Side-chain swaps in a nanobody against a bacterial DUF2185 protein

The starting design was a nanobody with no settled way of sitting on its target, a bacterial DUF2185 domain-containing protein, possibly represented here by just one domain. All the structures and binding outcomes that follow were computed, and none was measured.

Target sequence: MQPIDENPNKAVLTTRYVIKNNSPVVCVIYDEDGDWQFLGIEEIDESDAVVLSMKEMIKHDGTLCNIPELECGQSAVRENIHSPWRIE

Starting nanobody: QVQLQESGGGLVQAGGSLRLSCTTSGFTGIFIADSWFRQAPGEEREFVGAISWIGGRTDYADSVKGRFTISRDNAKNTFYLQMNSLKTEDTAVYYCAKFRLKIRDGTAIGLLYWGQGTQVTVSS

In silico complex, binder last:
């Protein structure tokens, strides 16, 4: 599954640092339940969580279209916004 | 499927030490806190302590501060409760729990996933 192939209206999880502070997304998780998380480098707790649609997440960061095919329980990481993604 | 299993409980004399382990599987995601709770007979389950996933910050109930320490070994998918200077009032069933965020009805919610519990008995 790639973000661009997901239901564009599906709710996904990110952080206030990514959305409000433009912190680069460096870790993308396609979890064991098929839910998506888009994380920066920042440490977070519950109050830092932000929910938005997959469409809006991709609109915020178009480089998410380059994430390789993920299976449930996999993640993709990169060093910075200009680095290629790798599956972990 | 997510799973948690405690081990290391038993009988120990007051003033002694015991180390509990919680082995976990099936979890993905970065925002997870690892925690311990306990329940004495006839009482409500109470918070003992937690360690955050990122940064390793710890928080403890006042009744155990300075005596109990939580640590984590991510390579083994295991986290621990080191209990020192045990008192008879520490006698309880100890539960490990993992806290993670999930999305329900379009909102982020916190979910706790529980182990089965392990008995710790502290004798005088």
């Amino acid at each position: 599954m790639q973000p661009i192939d997901e239901n564009p209206n599906k709710a996904v999880l990110t952080t206030r640092y990514v959305i409000k502070n433009n912190s680069p997304v460096v870790c993308v998780i396609y979890d064991e339940d098929g839910d998506w998380q888009f994380l920066g480098i920042e440490e977070i707790d519950e109050s830092d969580a932000v929910v938005l649609s997959m469409k809006e997440m991709i609109k915020h960061d178009g480089t998410l279209c380059n994430i390789p095919e993920l299976e449930c329980g996999q993640s993709a990481v990169r060093e910075n916004i200009h680095s290629p993604w790798r599956i972990e | 499927q997510v799973q948690l299993q405690e081990s290391g409980g038993g009988l120990v004399q007051a003033g002694g030490s015991l180390r509990l382990s919680c082995t976990t599987s099936g979890f993905t995601g970065i925002f997870i806190a690892d925690s311990w709770f306990r329940q004495a007979p006839g009482e409500e389950r109470e918070f003992v302590g937690a360690i955050s996933w990122i940064g390793g910050r710890t928080d403890y109930a006042d009744s155990v501060k300075g005596r109990f320490t939580i640590s984590r070994d991510n390579a083994k998918n295991t986290f621990y409760l080191q209990m020192n200077s045990l008192k008879t009032e520490d006698t309880a069933v100890y539960y490990c729990a993992k806290f993670r965020l999930k999305i329900r009805d379009g909102t982020a919610i916190g979910l706790l996933y529980w182990g089965q519990g392990t008995q710790v008995t502290v004798s005088s």

Numbering runs sequentially along each chain, with no antibody scheme. Target residues are labelled as such, and all others belong to the nanobody. Each mutant was made from the current lead, initially the starting design.

The first mutant combined L101H and I103W in CDR3 and was predicted to bind more weakly. Aliphatic side chains gave way to a polar imidazole and a bulky indole. Neither design could be placed reliably, so no contact explained the loss, and the starting design stayed.

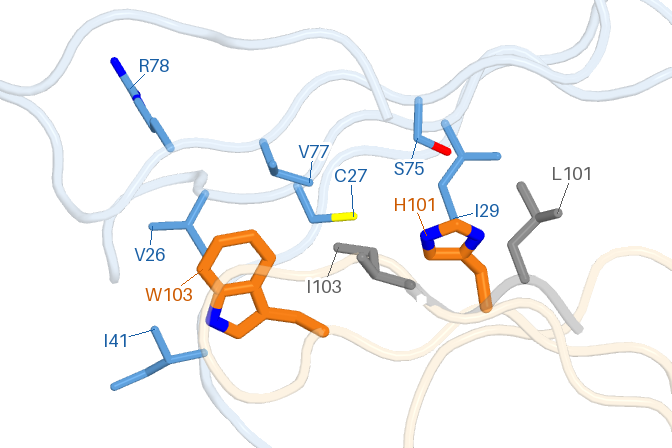
L101H and I103W with target residues including C27, I29, I41 and V77, with old side chains gray, new ones orange and target residues blue. Throughout, dashed lines are the polar contacts of just the one model drawn; the text goes by what most predictions agree on, which may be fewer bonds.

F31Y, in CDR1, left predicted binding about the same. The swap added only a hydroxyl to the ring, and the nanobody's placement remained uncertain. It was not kept.

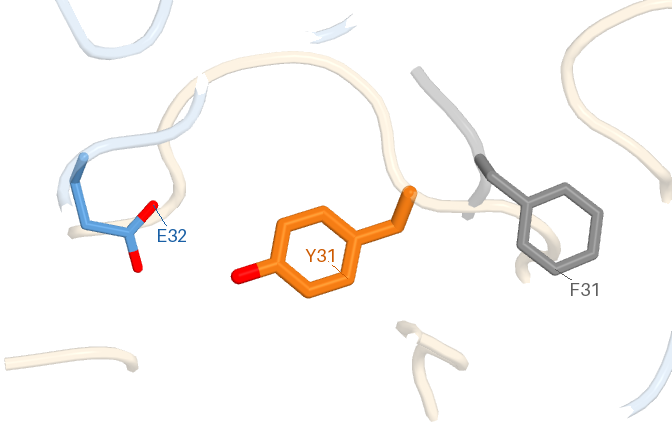
F31Y with target E32.

G29E in CDR1 and G110A in CDR3 were together predicted to strengthen binding greatly. The nanobody now had a defined pose, with A110 resting against target E46, in a helix, and making a backbone hydrogen bond to it. E29 lay near target E32, a pairing of like charges that did not explain the gain. Replacing glycines may have restricted the loops usefully, though neither swap was tested alone. This mutant became the current lead.

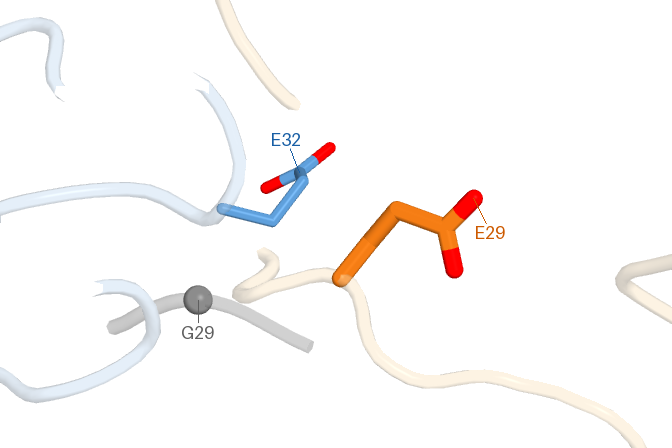
G29E with target E32.

For I54L in CDR2 with A108R in CDR3, the predicted effect was strongly negative. I54 had packed against target C27, L39 and I41, while A108 had grazed target L13, E46, A49 and V51. The mutant had no dependable pose. Leucine's different branching may have fitted the hydrophobic patch poorly, or arginine may have been too large for alanine's place.

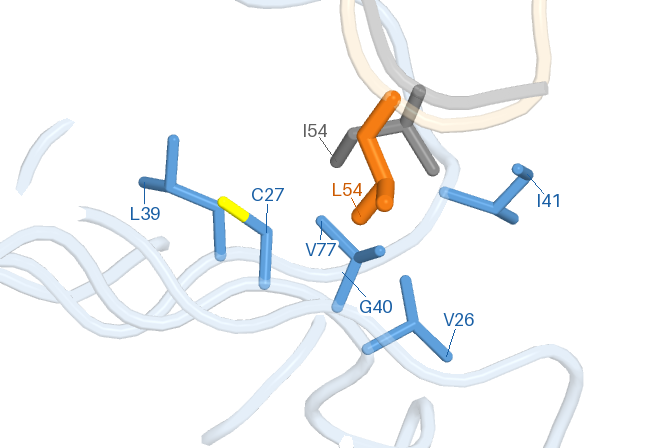
I54L with target residues including C27, L39 and I41.

K102R, in CDR3, was predicted to weaken binding sharply. The lysine had formed salt bridges with target D31, D33 and D35, and with arginine the docking became uncertain. Since the positive charge was preserved, this aspartate cluster probably suited lysine's compact ammonium group better than a broad, flat guanidinium.

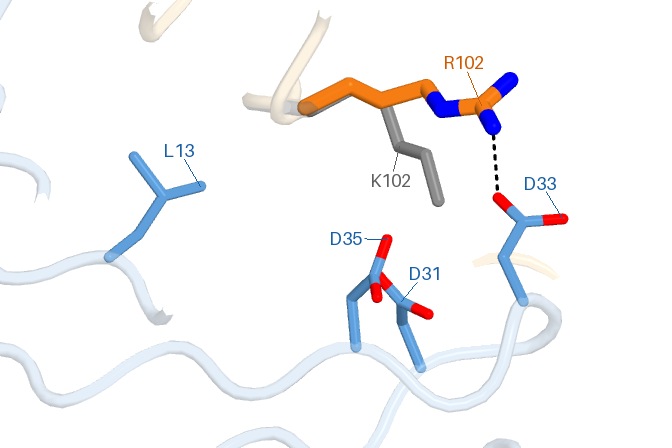
K102R with target L13, D31, D33 and D35.

The mutant carrying I30W in CDR1 and D59N in CDR2 was predicted to bind far more weakly. I30 had nestled against target I29, G73 and Q74, and D59 had sat near the like charge of target E43. Any relief from neutralizing D59 did not preserve a defined pose. Tryptophan may have crowded the target's strands, but the asparagine could also have contributed.

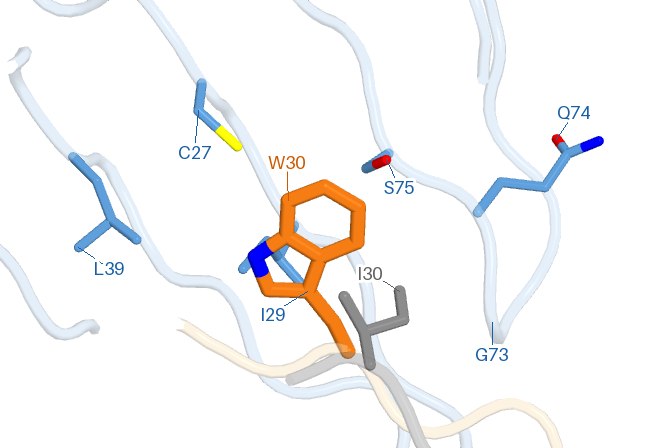
I30W with target residues including I29, G73 and Q74.

Pairing W53R in CDR2 with K102F had a large negative predicted effect. W53 had lain against target C27 and V77, and the mutant could no longer be positioned with confidence. Phenylalanine could not replace the salt bridges of K102, a plausible cause, although the new charge at position 53 was not tested separately.

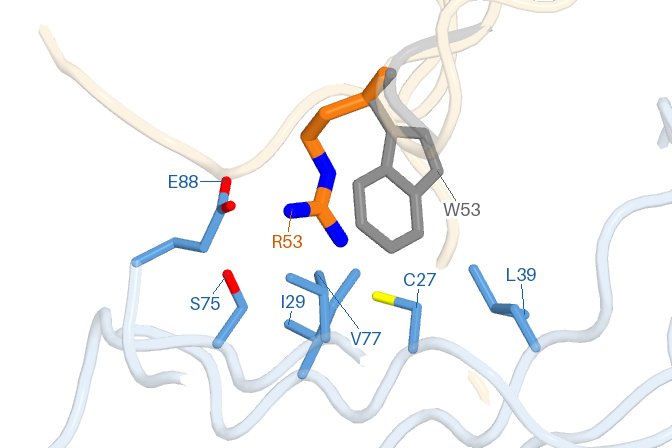
W53R with target residues including C27 and V77.

E29D together with L101H was predicted to weaken binding severely. E29 had been near target E32, and L101 had made a backbone hydrogen bond to target Q37. No reliable pose remained. Histidine could in principle keep a backbone bond, so the trouble may have been its shape or polarity, or the shorter acid at position 29.

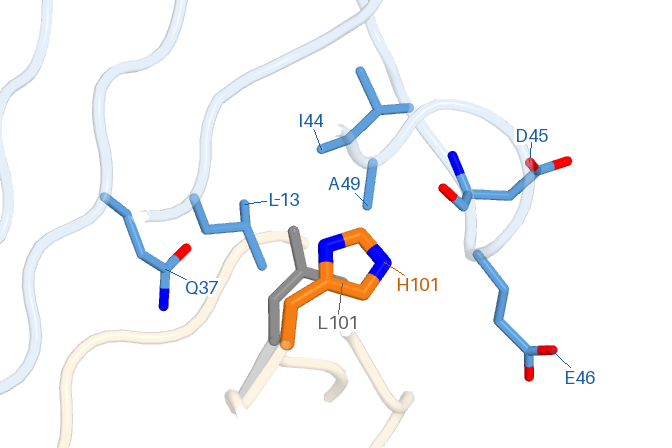
L101H with target residues including Q37, E46 and A49.

With E29Y and the CDR3 swap R100N, the nanobody was predicted to bind more weakly. Y29 exchanged the like-charge pairing for packing against target D31 and a hydrogen bond to target D33. N100 hydrogen-bonded to target Q37, but the salt bridge from R100 to target E32 was gone. On so acidic a loop, losing that charge may have outweighed the new contacts.

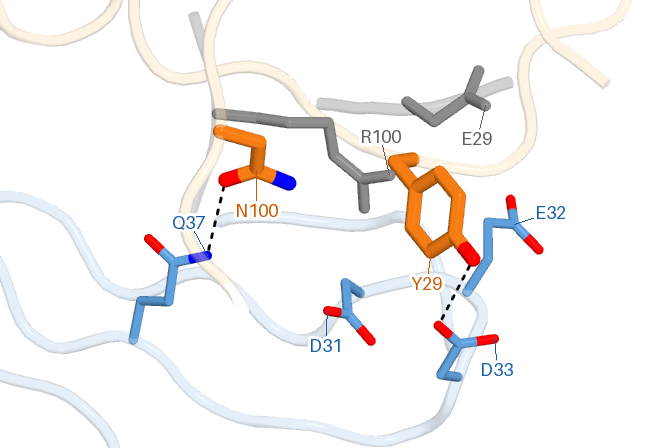
E29Y and R100N with target D31, E32, D33 and Q37.

The predicted effect of D59H plus K102Y was strongly negative. Histidine removed the acid beside target E43, while tyrosine removed the charge facing target D31, D33 and D35, and the binding mode became unclear. This fitted a need for lysine at position 102, without clearing the histidine of a role.

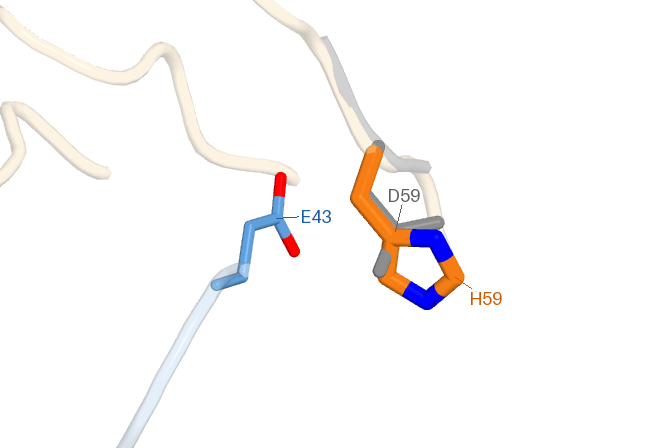
D59H with target E43.

D59N combined with R100I was predicted to weaken binding greatly. Isoleucine could not form the salt bridge to target E32, and no convincing pose emerged. Both mutants lacking R100 had now lost ground. So had all those that removed the acid near target E43, although position 59 was never changed alone.

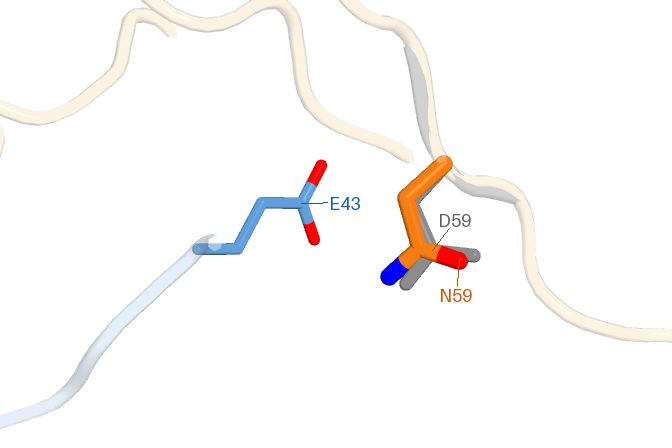
D59N with target E43.

W53L was predicted to strengthen binding. Where tryptophan had packed against target C27 and V77, leucine only brushed target C27 and I29. Lighter contact did not itself explain the improvement; perhaps the smaller side chain let neighbouring residues settle better. The mutant became the current lead, carrying G29E, W53L and G110A.

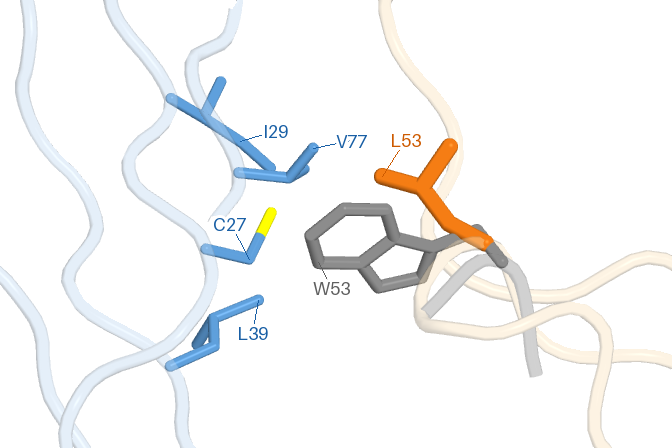
W53L with target C27, I29, L39 and V77.

The I103F mutant was predicted to bind much more weakly. I103 had fitted against target A11, V12, L13 and V51, a hydrophobic patch of strand residues, and with phenylalanine the pose was no longer well defined. Both side chains are nonpolar, so the patch probably selected for size and shape, preferring a branched chain to a rigid ring.

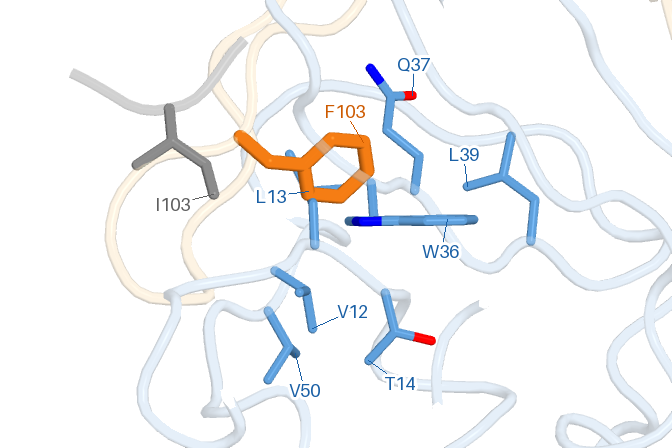
I103F with target residues including V12, L13, W36 and Q37.

For A108V, the predicted effect was roughly neutral. In the current lead A108 packed against target L13, and valine extended that to target E46 and A49, while L101 also gained contact with target E46. However, I103 lost its packing against target A11, and A110 lost its backbone hydrogen bond to target E46. The changes seemed to cancel, and alanine stayed.

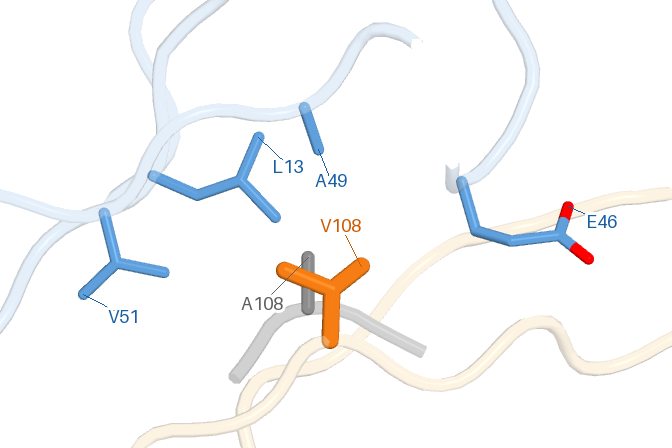
A108V with target L13, E46, A49 and V51.

With I109V and A110G in CDR3, the nanobody was predicted to bind more tightly. V109 skimmed target E46 as isoleucine had, and G110 kept the backbone hydrogen bond to that residue while giving up alanine's packing. These contacts offered no clear reason for the gain. Position 110 was back to its original glycine, so alanine was not required for the pose in this background. Both swaps entered the current lead.

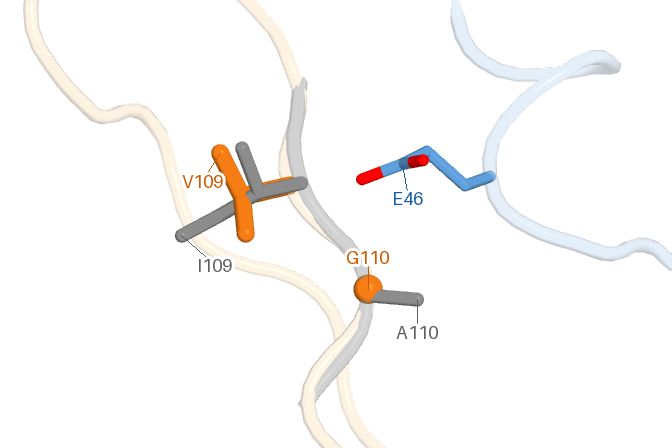
I109V and A110G with target E46.

I30L with the CDR2 swap S52N was predicted to weaken binding by a large margin. L30 still lay against target I29, G73 and Q74, and N52 made only glancing contact with target E43, as serine had. The unchanged partners left the loss unexplained, and neither swap could be singled out.

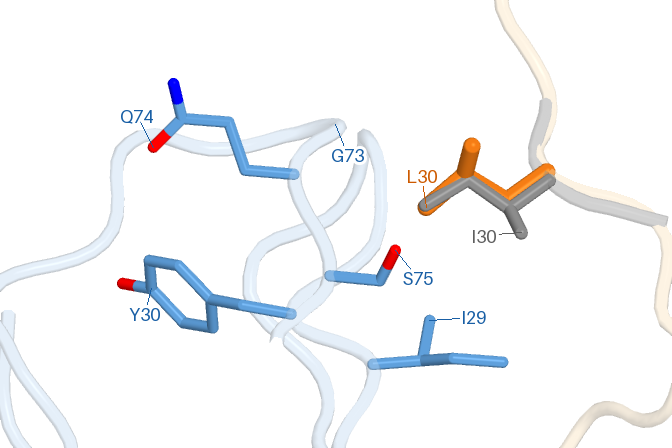
I30L with target residues including I29, G73 and Q74.

L53V made no appreciable difference to predicted binding. Leucine's light touch on target C27 and I29 disappeared, and valine found no consistent partner, suggesting that direct contact from this position mattered little. Leucine was retained.

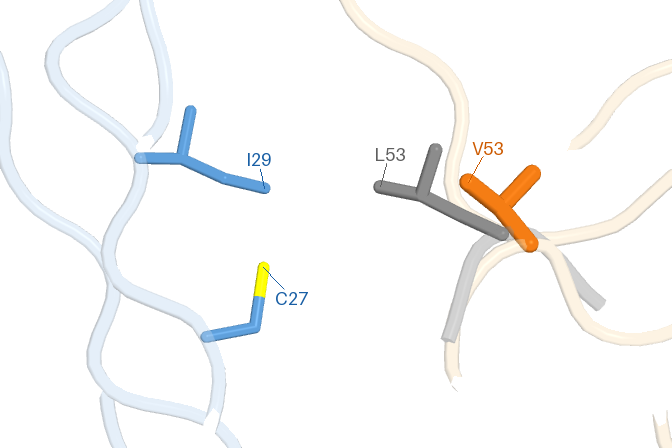
L53V with target C27 and I29.

The best design overall was the one produced by I109V and A110G. It differed from the start by G29E, W53L and I109V, had a confidently modelled interface, and was predicted to bind far more tightly.

Final nanobody: QVQLQESGGGLVQAGGSLRLSCTTSGFTEIFIADSWFRQAPGEEREFVGAISLIGGRTDYADSVKGRFTISRDNAKNTFYLQMNSLKTEDTAVYYCAKFRLKIRDGTAVGLLYWGQGTQVTVSS

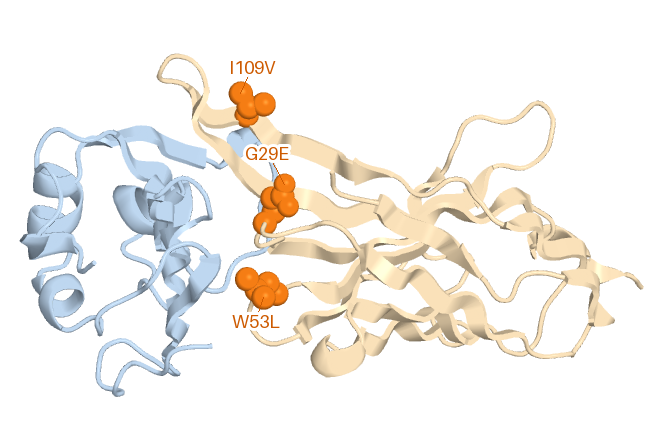
The whole final complex, with the target pale blue, the nanobody pale orange and side chains that differ from the start as orange spheres.

Against this target, the predictions favored positive charge facing the acidic stretch and aliphatic side chains on the hydrophobic patches. The clearest preferences, each supported by a single swap, were lysine at 102 for target D31, D33 and D35, and isoleucine at 103 for target A11, V12, L13 and V51. Paired swaps gave less direct support to R100 against target E32, I30 against target I29, G73 and Q74, I54 against target C27, L39 and I41, and L101 against target A49. Backbone hydrogen bonds joined L101 to target Q37 and G110 to target E46, while I32, R57 and F99, never varied, packed against target I44, I41 and D45 respectively.

The predictions also favored leucine or valine over tryptophan at 53, and valine at 109 together with glycine at 110. They gave no support to replacing E29 or D59 merely because each sat near a target acid, though both were only changed alongside other residues. What they disfavored were mutants that removed the charge at 100 or 102 or put an aromatic ring at 30 or 103, and even a conservative swap such as K102R carried a large predicted cost.